# Designing a small binder for the N-terminal domain of DsbD

The target is a Flavobacterium protein annotated as containing the N-terminal domain of the thiol:disulfide interchange protein DsbD. The binding site spans a face of its β-sheet, an exposed edge strand and nearby loops.

Target sequence: MQKSISVVLKSIFGKSKKTPKPITWEIKTKKTGFNTYEIHIIAFVSHPWWIYPQESTRDGIFPTAIKFEENTFLSLIGKPQEIGVLKEVYDETSKTKIRFYASAVIFVQEIIVYRQPELLTAKIIFTACTAKGCLNPQEMEFKIELD

Starting binder: MSEKLTYRNSGSKERLKAYLEAAAKEFAELGVTYDDYFNNEDKEIDPDKVEELDEIRRRLFLRIFGYDVS

Predicted complex (target, then binder):
């Protein structure tokens, strides 16, 4: 059985043809004022995957969580805004409406900086799903340089 | 076939529509309908084709939203 070997070799040499790659994340920063910034966390969600908004209306659904490392150099202004096309479908199994993002979504956190840090750390906890099932929750960590 | 779509947030609606339209045109060049890619989560699409479409739409999205493209 050579399937596992092919997957491993594909991963070692870059992009994997058969390995799931549900989401590509990109971080962008934007200075919006003298000491204010927006942190843009962009999720490119591959077909046929989807991820969830930060707030879900269905019990047990896996909301996306965005967390910034605690420090005295900055404060968060409000909760992240979401930019994307939110899809809503009725799930017959749970008899509830589920809401999710396919294709792309941006999470935007505004911050105010009191002292310029060398790096800002953000963690993203998310669950990627398809019609066939969900992966275990994943955590991605990003080190962000403010310019 | 999605039952409902909501544009979050309303200030970005035109850019989101522009992204979806641009992506649909590129997808058609590769024989993939916008509906199958975006609205049909059950549709199986060749993984190599999905990967190519993902890079194309990533660059479109970044450009339309005014981000640097790396």
């Amino acid at each position: 059985m050579q399937k596992s070997i092919s997957v491993v070799l594909k991963s070692i040499f870059g992009k994997s043809k058969k390995t799931p790659k549900p989401i590509t994340w990109e971080i962008k920063t934007k200075k919006t004022g003298f000491n204010t910034y927006e942190i843009h966390i962009i999720a490119f969600v591959s077909h046929p995957w989807w991820i969830y908004p930060q707030e879900s209306t269905r019990d047990g659904i896996f909301p996306t969580a965005i967390k910034f490392e605690e420090n005295t150099f900055l404060s968060l202004i409000g909760k992240p805004q979401e930019i994307g096309v939110l899809k809503e479908v009725y799930d017959e199994t749970s008899k509830t409406k589920i809401r999710f993002y396919a294709s792309a979504v941006i999470f935007v956190q505004e911050i105010i900086v009191y002292r310029q840090p060398e790096l800002l750390t953000a963690k993203i906890i998310f669950t990627a799903c398809t019609a066939k099932g969900c992966l275990n929750p994943q955590e991605m960590e990003f080190k962000i340089e403010l310019d | 076939m999605s039952e409902k779509l909501t544009y979050r947030n309303s200030g970005s609606k035109e850019r989101l529509k522009a992204y979806l339209e641009a992506a649909a045109k590129e997808f058609a060049e590769l024989g993939v309908t916008y509906d199958d890619y975006f609205n049909n989560e059950d549709k199986e699409i060749d993984p190599d084709k999905v990967e190519e479409l993902d890079e194309i739409r990533r660059r479109l999205f970044l450009r339309i939203f005014g981000y640097d493209v790396s």

The 70-residue binder lays a short strand beside the target's edge strand, Glu82 to Glu88. Its second helix approaches the target's His47 loop, while its third helix and tail cover the sheet around the target's Ile42, Phe44 and Ile106. All structures and binding outcomes here come from computer prediction, not measurement. Every swap is made in the binder, on the best design so far.

## The second and third helices

When you put Arg58Gly into the binder in trial 1, predicted affinity holds. Arg58, on the third helix, forms a salt bridge with the target's Glu26 and rests on its Phe44. Glycine loses the bridge and only grazes the ring. The binder's Arg57 now reaches Phe44 and its Val50 meets the target's His47, which may compensate. The starting design stays.

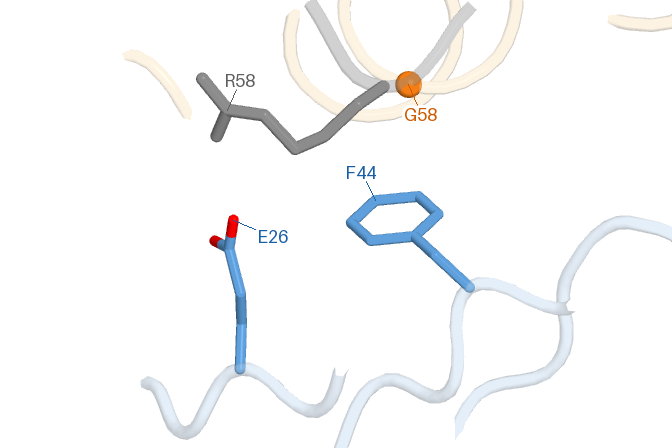
Arg58Gly beside the target's Glu26 and Phe44, with the old side chain in gray, the new residue in orange and target residues in blue. The close-ups each come from a single predicted structure, whose polar contacts are dashed; the text goes by what most predictions agree on, which may be fewer bonds.

Engineered together in trial 2, Tyr37Phe, Phe38Leu and Asp54Tyr greatly loosen predicted binding. Originally, Tyr37 hydrogen bonds to the target's His47, Asp54 bonds to its Ser46, and Phe38 lies against its Val85, Lys87, Ala102 and Ser103. The variant adopts a different pose, in which Phe37 and Tyr54 have no lasting contact and Leu38 moves to the target's Ser46. Losing polar anchors and a broad aromatic surface together may unseat the helices, but no single swap can be blamed. The set is dropped.

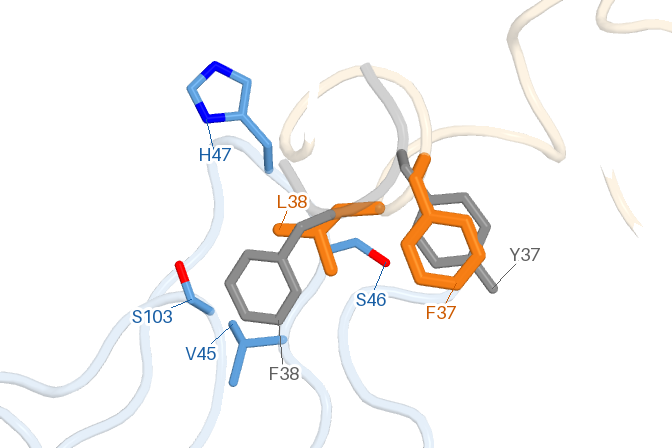
Phe38Leu and Tyr37Phe near the target's Val45, Ser46, His47 and Ser103, with the old binder laid onto the new pose.

## The binder's strand

Should Ser2Lys be adopted, as trial 3 tests, the target is expected to be held equally tightly. Ser2 has no stable contact, and lysine merely brushes the target's Glu88, Val89 and Tyr90. A positive charge near a glutamate looks promising, but no salt bridge forms. Serine stays.

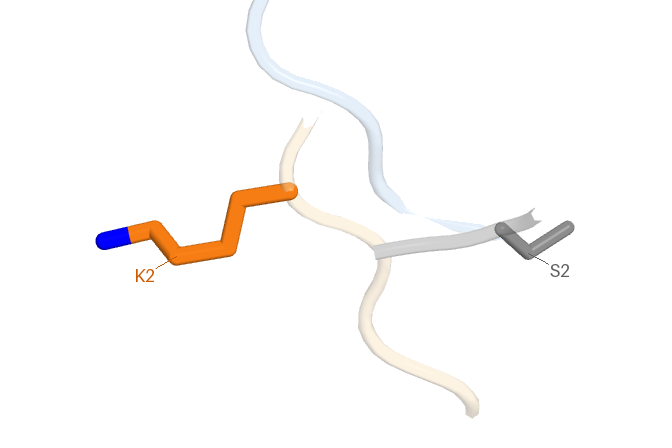
Ser2Lys, with the old binder laid onto the new pose and no target residue near enough to draw.

In trial 4, the Lys4Arg variant's affinity is estimated to be higher than that of the best design so far. Lys4 pairs backbone to backbone with the target's Glu88, whereas Arg4 pairs with and packs against its Leu86. The strand has slid by two residues: the binder's Ser2 takes over the pairing with Glu88, and its Met1 and Glu3 reach the target's Lys87 and Val85.

The swap keeps the positive charge and even puts it near the target's Arg99, normally an unfavorable arrangement. The gain therefore seems to come from the new register, which brings the start of the chain into the interface. Lys4Arg is carried forward.

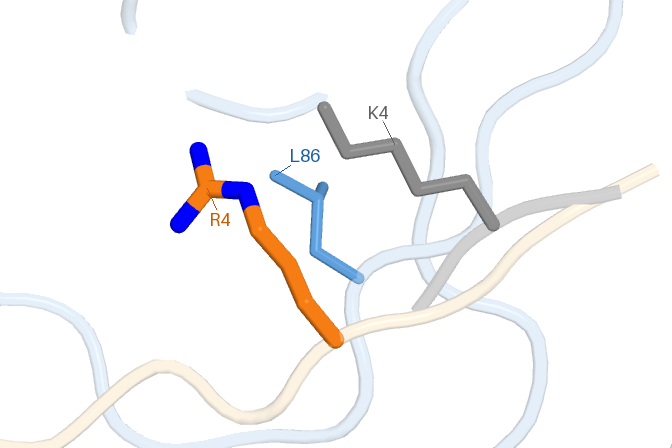
Lys4Arg beside the target's Leu86, with the old binder laid onto the new pose.

## The tail and helices across the sheet

Trial 5 compares Tyr67Phe with the best design so far, and the computed outcome is flat. Tyr67, in the tail, lies on the target's Lys28, His40, Ile42 and Ile106 and hydrogen bonds to His40. Phenylalanine gives up that bond and the Ile106 contact but keeps the rest, suggesting that the ring matters more than its hydroxyl. Tyrosine remains for now.

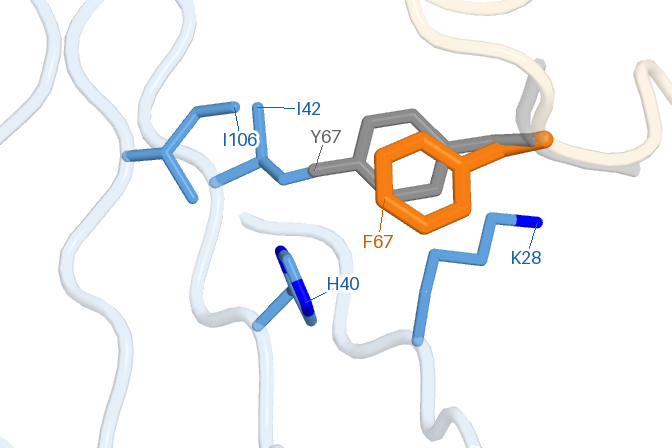
Tyr67Phe against the target's Lys28, His40, Ile42 and Ile106.

Trial 6 sets Leu16Gly, Ile45Met and Arg57Tyr against the best design so far: the variant is predicted to bind far more weakly. Before the swaps, Leu16 sits on the target's Gly84, Ile45 touches its His47, and Arg57 bonds to the backbone of its Val45. The variant has no reliable pose, so its contacts cannot be read. Glycine may destabilize the first helix, and a rigid ring may fit poorly at position 57, but these are guesses. None of the swaps is kept.

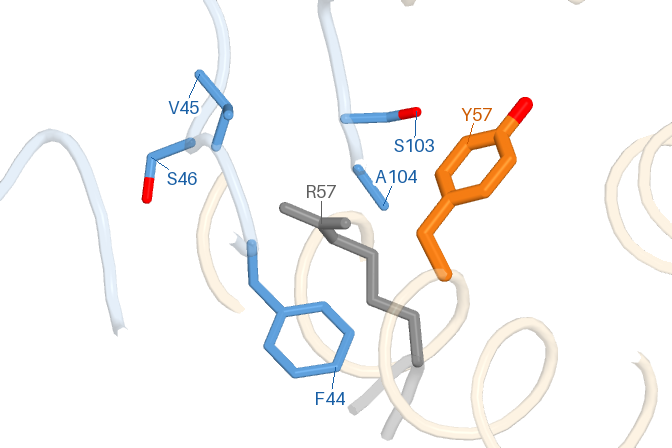
Arg57Tyr near the target's Phe44, Val45, Ser46, Ser103 and Ala104.

## The two ends of the chain

When you put Met1Lys into the binder in trial 7, modelled affinity is about unchanged. Met1 leans on the target's Lys87 and Val89, and lysine keeps only the Val89 contact. A chain end is usually mobile, which may be why the loss matters little. Methionine stays.

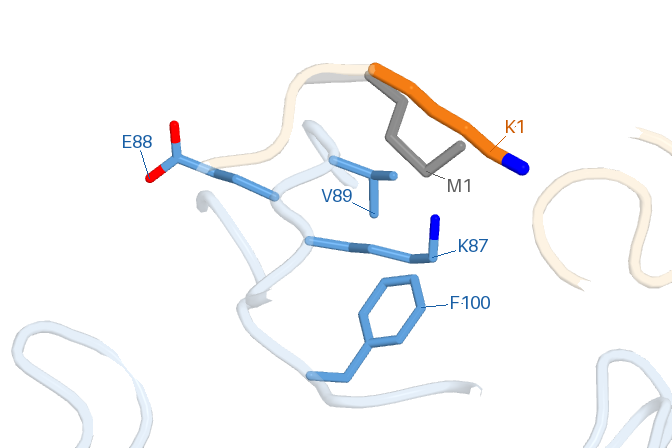
Met1Lys near the target's Lys87, Glu88, Val89 and Phe100.

Introduced together in trial 8, Ser2Asn, Ser12Leu and Tyr67Lys sharply weaken predicted binding. Ser2 pairs with the target's Glu88, Ser12 on the first helix sits against its Ile83, and Tyr67 covers the patch around its His40. No trustworthy pose emerges afterward. Lysine removes the ring that phenylalanine preserved and could place a positive charge near the target's Lys28, while leucine might crowd Ile83. The trial cannot separate these possibilities, and the set is discarded.

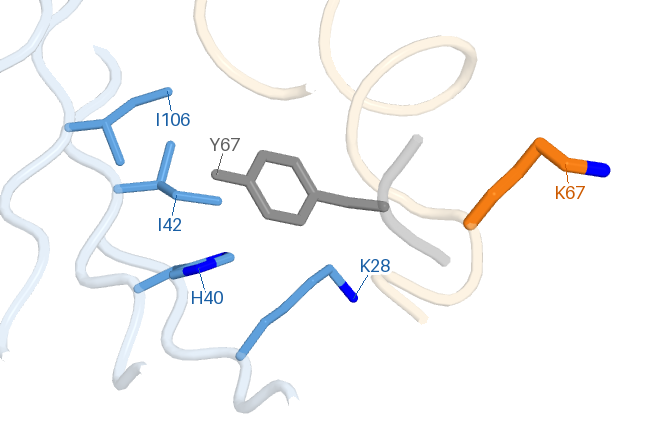
Tyr67Lys near the target's Lys28, His40, Ile42 and Ile106.

## Along the target's edge strand

Should Arg4Val, Thr6Val and Tyr37Leu be adopted, as in trial 9, the target is expected to be held more weakly. Val4 keeps the backbone pairing with the target's Leu86 but no longer packs on it. Thr6 hydrogen bonds to the target's Tyr101 and to the backbone at its Glu82 and Gly84. Valine, similar in shape but lacking a hydroxyl, retains only the packing and the backbone pairing with Gly84. Leu37 still contacts the target's His47 much as tyrosine does.

The binder's Tyr7 also loses its pairing with the target's Glu82, and its Asn39 loses a bond to Lys87. The lost threonine hydroxyl is a plausible cause, though it is not tested alone. These swaps are set aside.

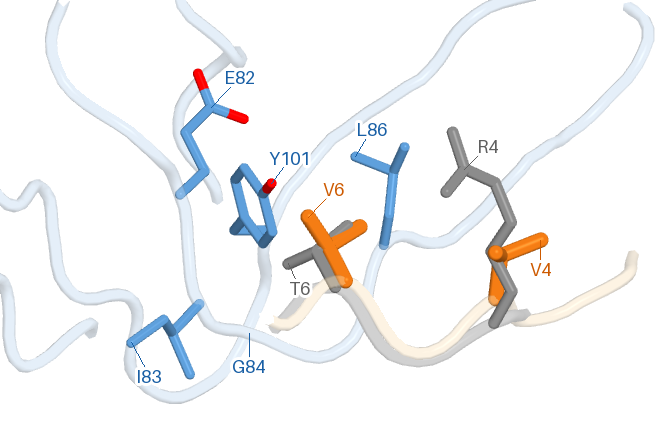
Thr6Val and Arg4Val along the target's Glu82, Ile83, Gly84, Leu86 and Tyr101.

In trial 10, the affinity of the Ser2Tyr, Leu5Phe and Asp46Tyr variant is estimated to be far below that of the best design so far. Ser2 pairs with the target's Glu88 and Leu5 rests on its Val85, while Asp46, in a binder loop, has no regular partner. The new rings might crowd the paired strands or disturb the binder's fold, but without a dependable pose the cause stays open. None is retained.

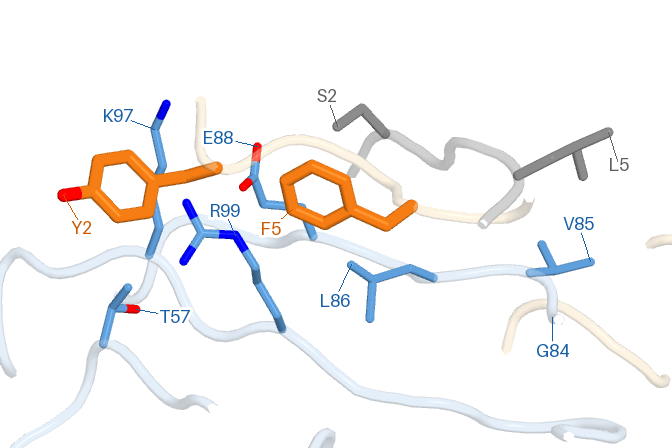
Leu5Phe and Ser2Tyr near the target's Gly84, Val85, Leu86, Glu88 and Arg99, with the variant laid onto the earlier design's pose.

For Met1Asn in trial 11, the computed outcome is level with the best design so far. Like lysine, asparagine keeps the contact with the target's Val89 and loses Lys87. The binder's Leu5 also slips off the target's Val85. Position 1 appears to tolerate quite different chemistries, and methionine remains.

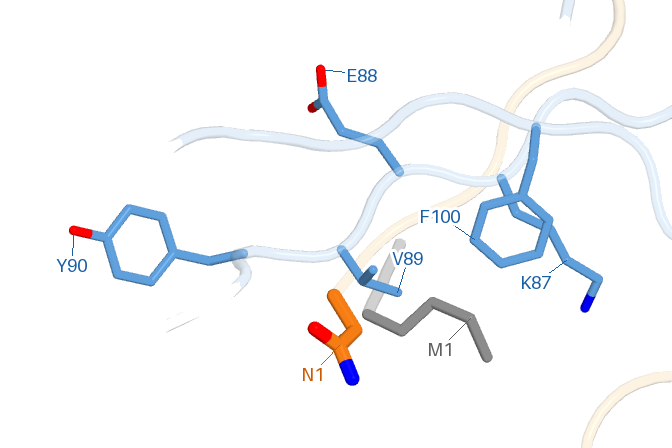
Met1Asn near the target's Lys87, Glu88, Val89, Tyr90 and Phe100.

## Around the target's His47, Ser103 and Glu26

Trial 12 sets Lys43Leu, Arg57Asn and Tyr67Phe against the best design so far: the variant is predicted to bind more tightly. Leu43, in a binder loop, keeps lysine's backbone hydrogen bond to the target's His47 and adds packing against it, while the binder's Ile45 loses contact there. Asn57 trades arginine's bond to the backbone of the target's Val45 for one to its Ser103, which the binder's Tyr19 and Tyr34 now also engage. Phe67 behaves as in trial 5.

Since Tyr67Phe alone was neutral, the gain probably involves the other swaps. Leucine offers the histidine ring a nonpolar surface, and the shorter asparagine may leave room for polar groups to gather around the serine. Their shares are unknown, and all three swaps are carried forward.

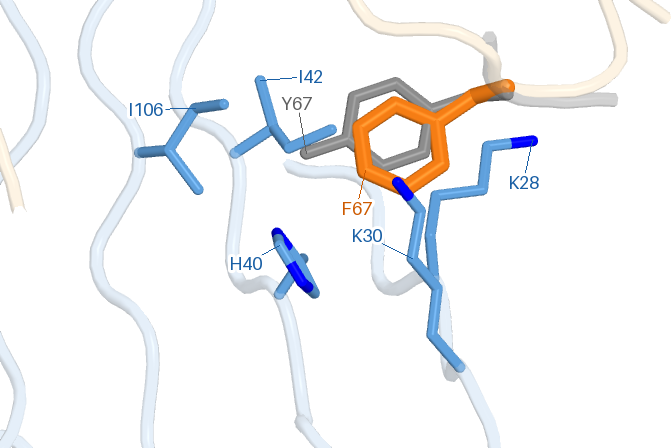
Tyr67Phe near the target's Lys28, Lys30, His40, Ile42 and Ile106.

When you put Arg58Lys into this design in trial 13, predicted affinity falls. Lysine preserves both the salt bridge to the target's Glu26 and the packing on its Phe44. Farther away, the binder's Tyr19 loses its bond to the target's Ser103, and its Asn57 switches from that serine's side chain to the backbone. This rearrangement may be the cost. Arginine stays.

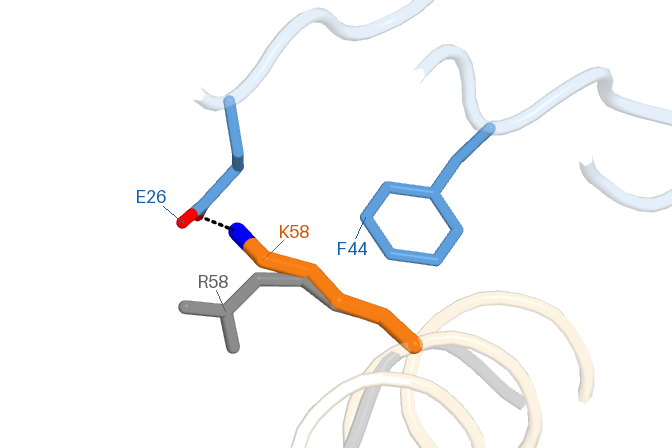
Arg58Lys beside the target's Glu26 and Phe44.

Built into the same design in trial 14, Arg58Tyr loosens modelled binding. Tyrosine packs on the target's Glu26 and Phe44 and replaces the salt bridge with a hydrogen bond, and the same bonds to the target's Ser103 are disturbed. Charge alone cannot explain position 58, since lysine keeps it and scores lower while glycine removed it harmlessly in the starting design. Arginine may instead help seat the helix in the present arrangement, and it is retained.

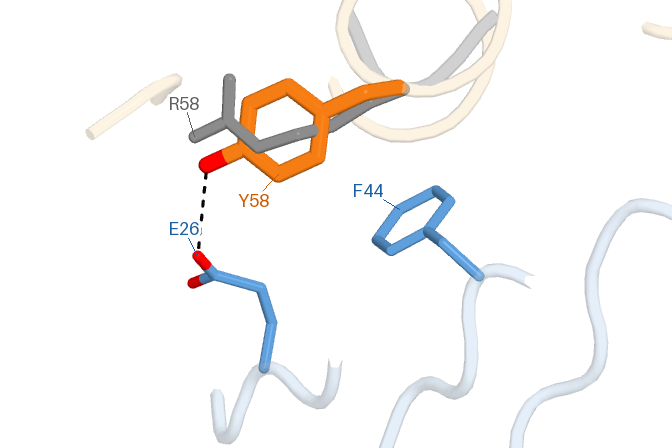
Arg58Tyr beside the target's Glu26 and Phe44.

## The strand and its surroundings

Should Tyr7Pro, Asn39Asp and Phe67Tyr be adopted, as in trial 15, the target is expected to be held far more weakly. Tyr7 pairs through its backbone with the target's Glu82, whereas proline, which has no backbone NH, makes no sustained contact. The pose shifts, the binder's Ser2 unpairs from the target's Glu88, and its Met1 comes away too.

Asp39 turns a hydrogen bond with the target's Lys87 into a salt bridge, and Tyr67 recovers its contacts with the target's His40 and Ile106, yet these do not offset the losses. Proline disrupting the strand pairing is the likeliest explanation, though it is not isolated. The set is dropped.

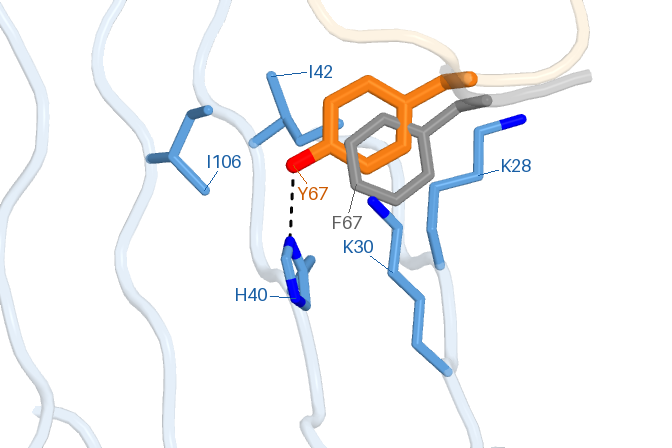
Phe67Tyr near the target's Lys28, Lys30, His40, Ile42 and Ile106.

In trial 16, the Leu5Met variant's affinity is estimated to be close to that of the best design so far. Leu5 now only skims the target's Gly84 and Val85, and methionine skims Gly84 alone. Exchanging nonpolar side chains at such a light contact apparently changes little, so leucine stays.

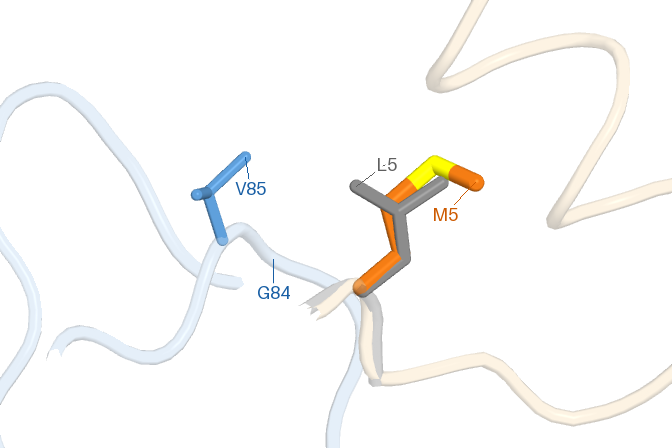
Leu5Met near the target's Gly84 and Val85.

## The whole interface

The best design overall comes from trial 12 and carries Lys4Arg, Lys43Leu, Arg57Asn and Tyr67Phe. It is predicted to bind far better than the starting design, with a confidently modelled interface.

Final binder: MSERLTYRNSGSKERLKAYLEAAAKEFAELGVTYDDYFNNEDLEIDPDKVEELDEINRRLFLRIFGFDVS

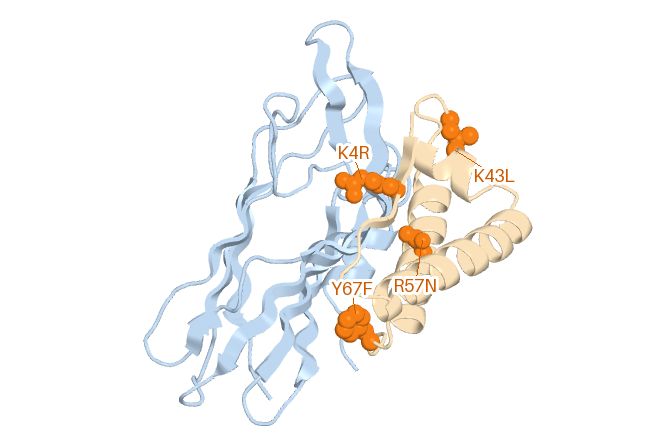
The final complex, with the target in pale blue, the binder in pale orange and the side chains that differ from the start as orange spheres.

Along the target's edge strand, the predictions favor backbone pairing from binder positions 2, 4, 6 and 7 to the target's Glu88, Leu86, Gly84 and Glu82. Arginine at 4 is associated with this register, and threonine at 6 adds hydrogen bonds through its hydroxyl. Binder positions 1 and 5 tolerate the single swaps tried.

On the sheet, the favored design covers the target's Ile42, Phe44 and Ile106 with Phe61, Leu62 and Phe65, although these binder residues were never varied. Either tested ring suits position 67, and in this design arginine is preferred to lysine or tyrosine at 58, opposite the target's Glu26. In the loops, the predictions favor the combination of nonpolar Leu43 against the target's His47 and short, polar Asn57 joining the binder's Tyr19 and Tyr34 at the target's Ser103.

The predictions caution against proline or added bulky rings in the binder's strand, glycine at 16, lysine at 67, and stripping the contacts made by Thr6, Tyr37, Phe38 and Asp54. Each of these warnings comes from combined swaps, so it marks a suspect and not a proven cause.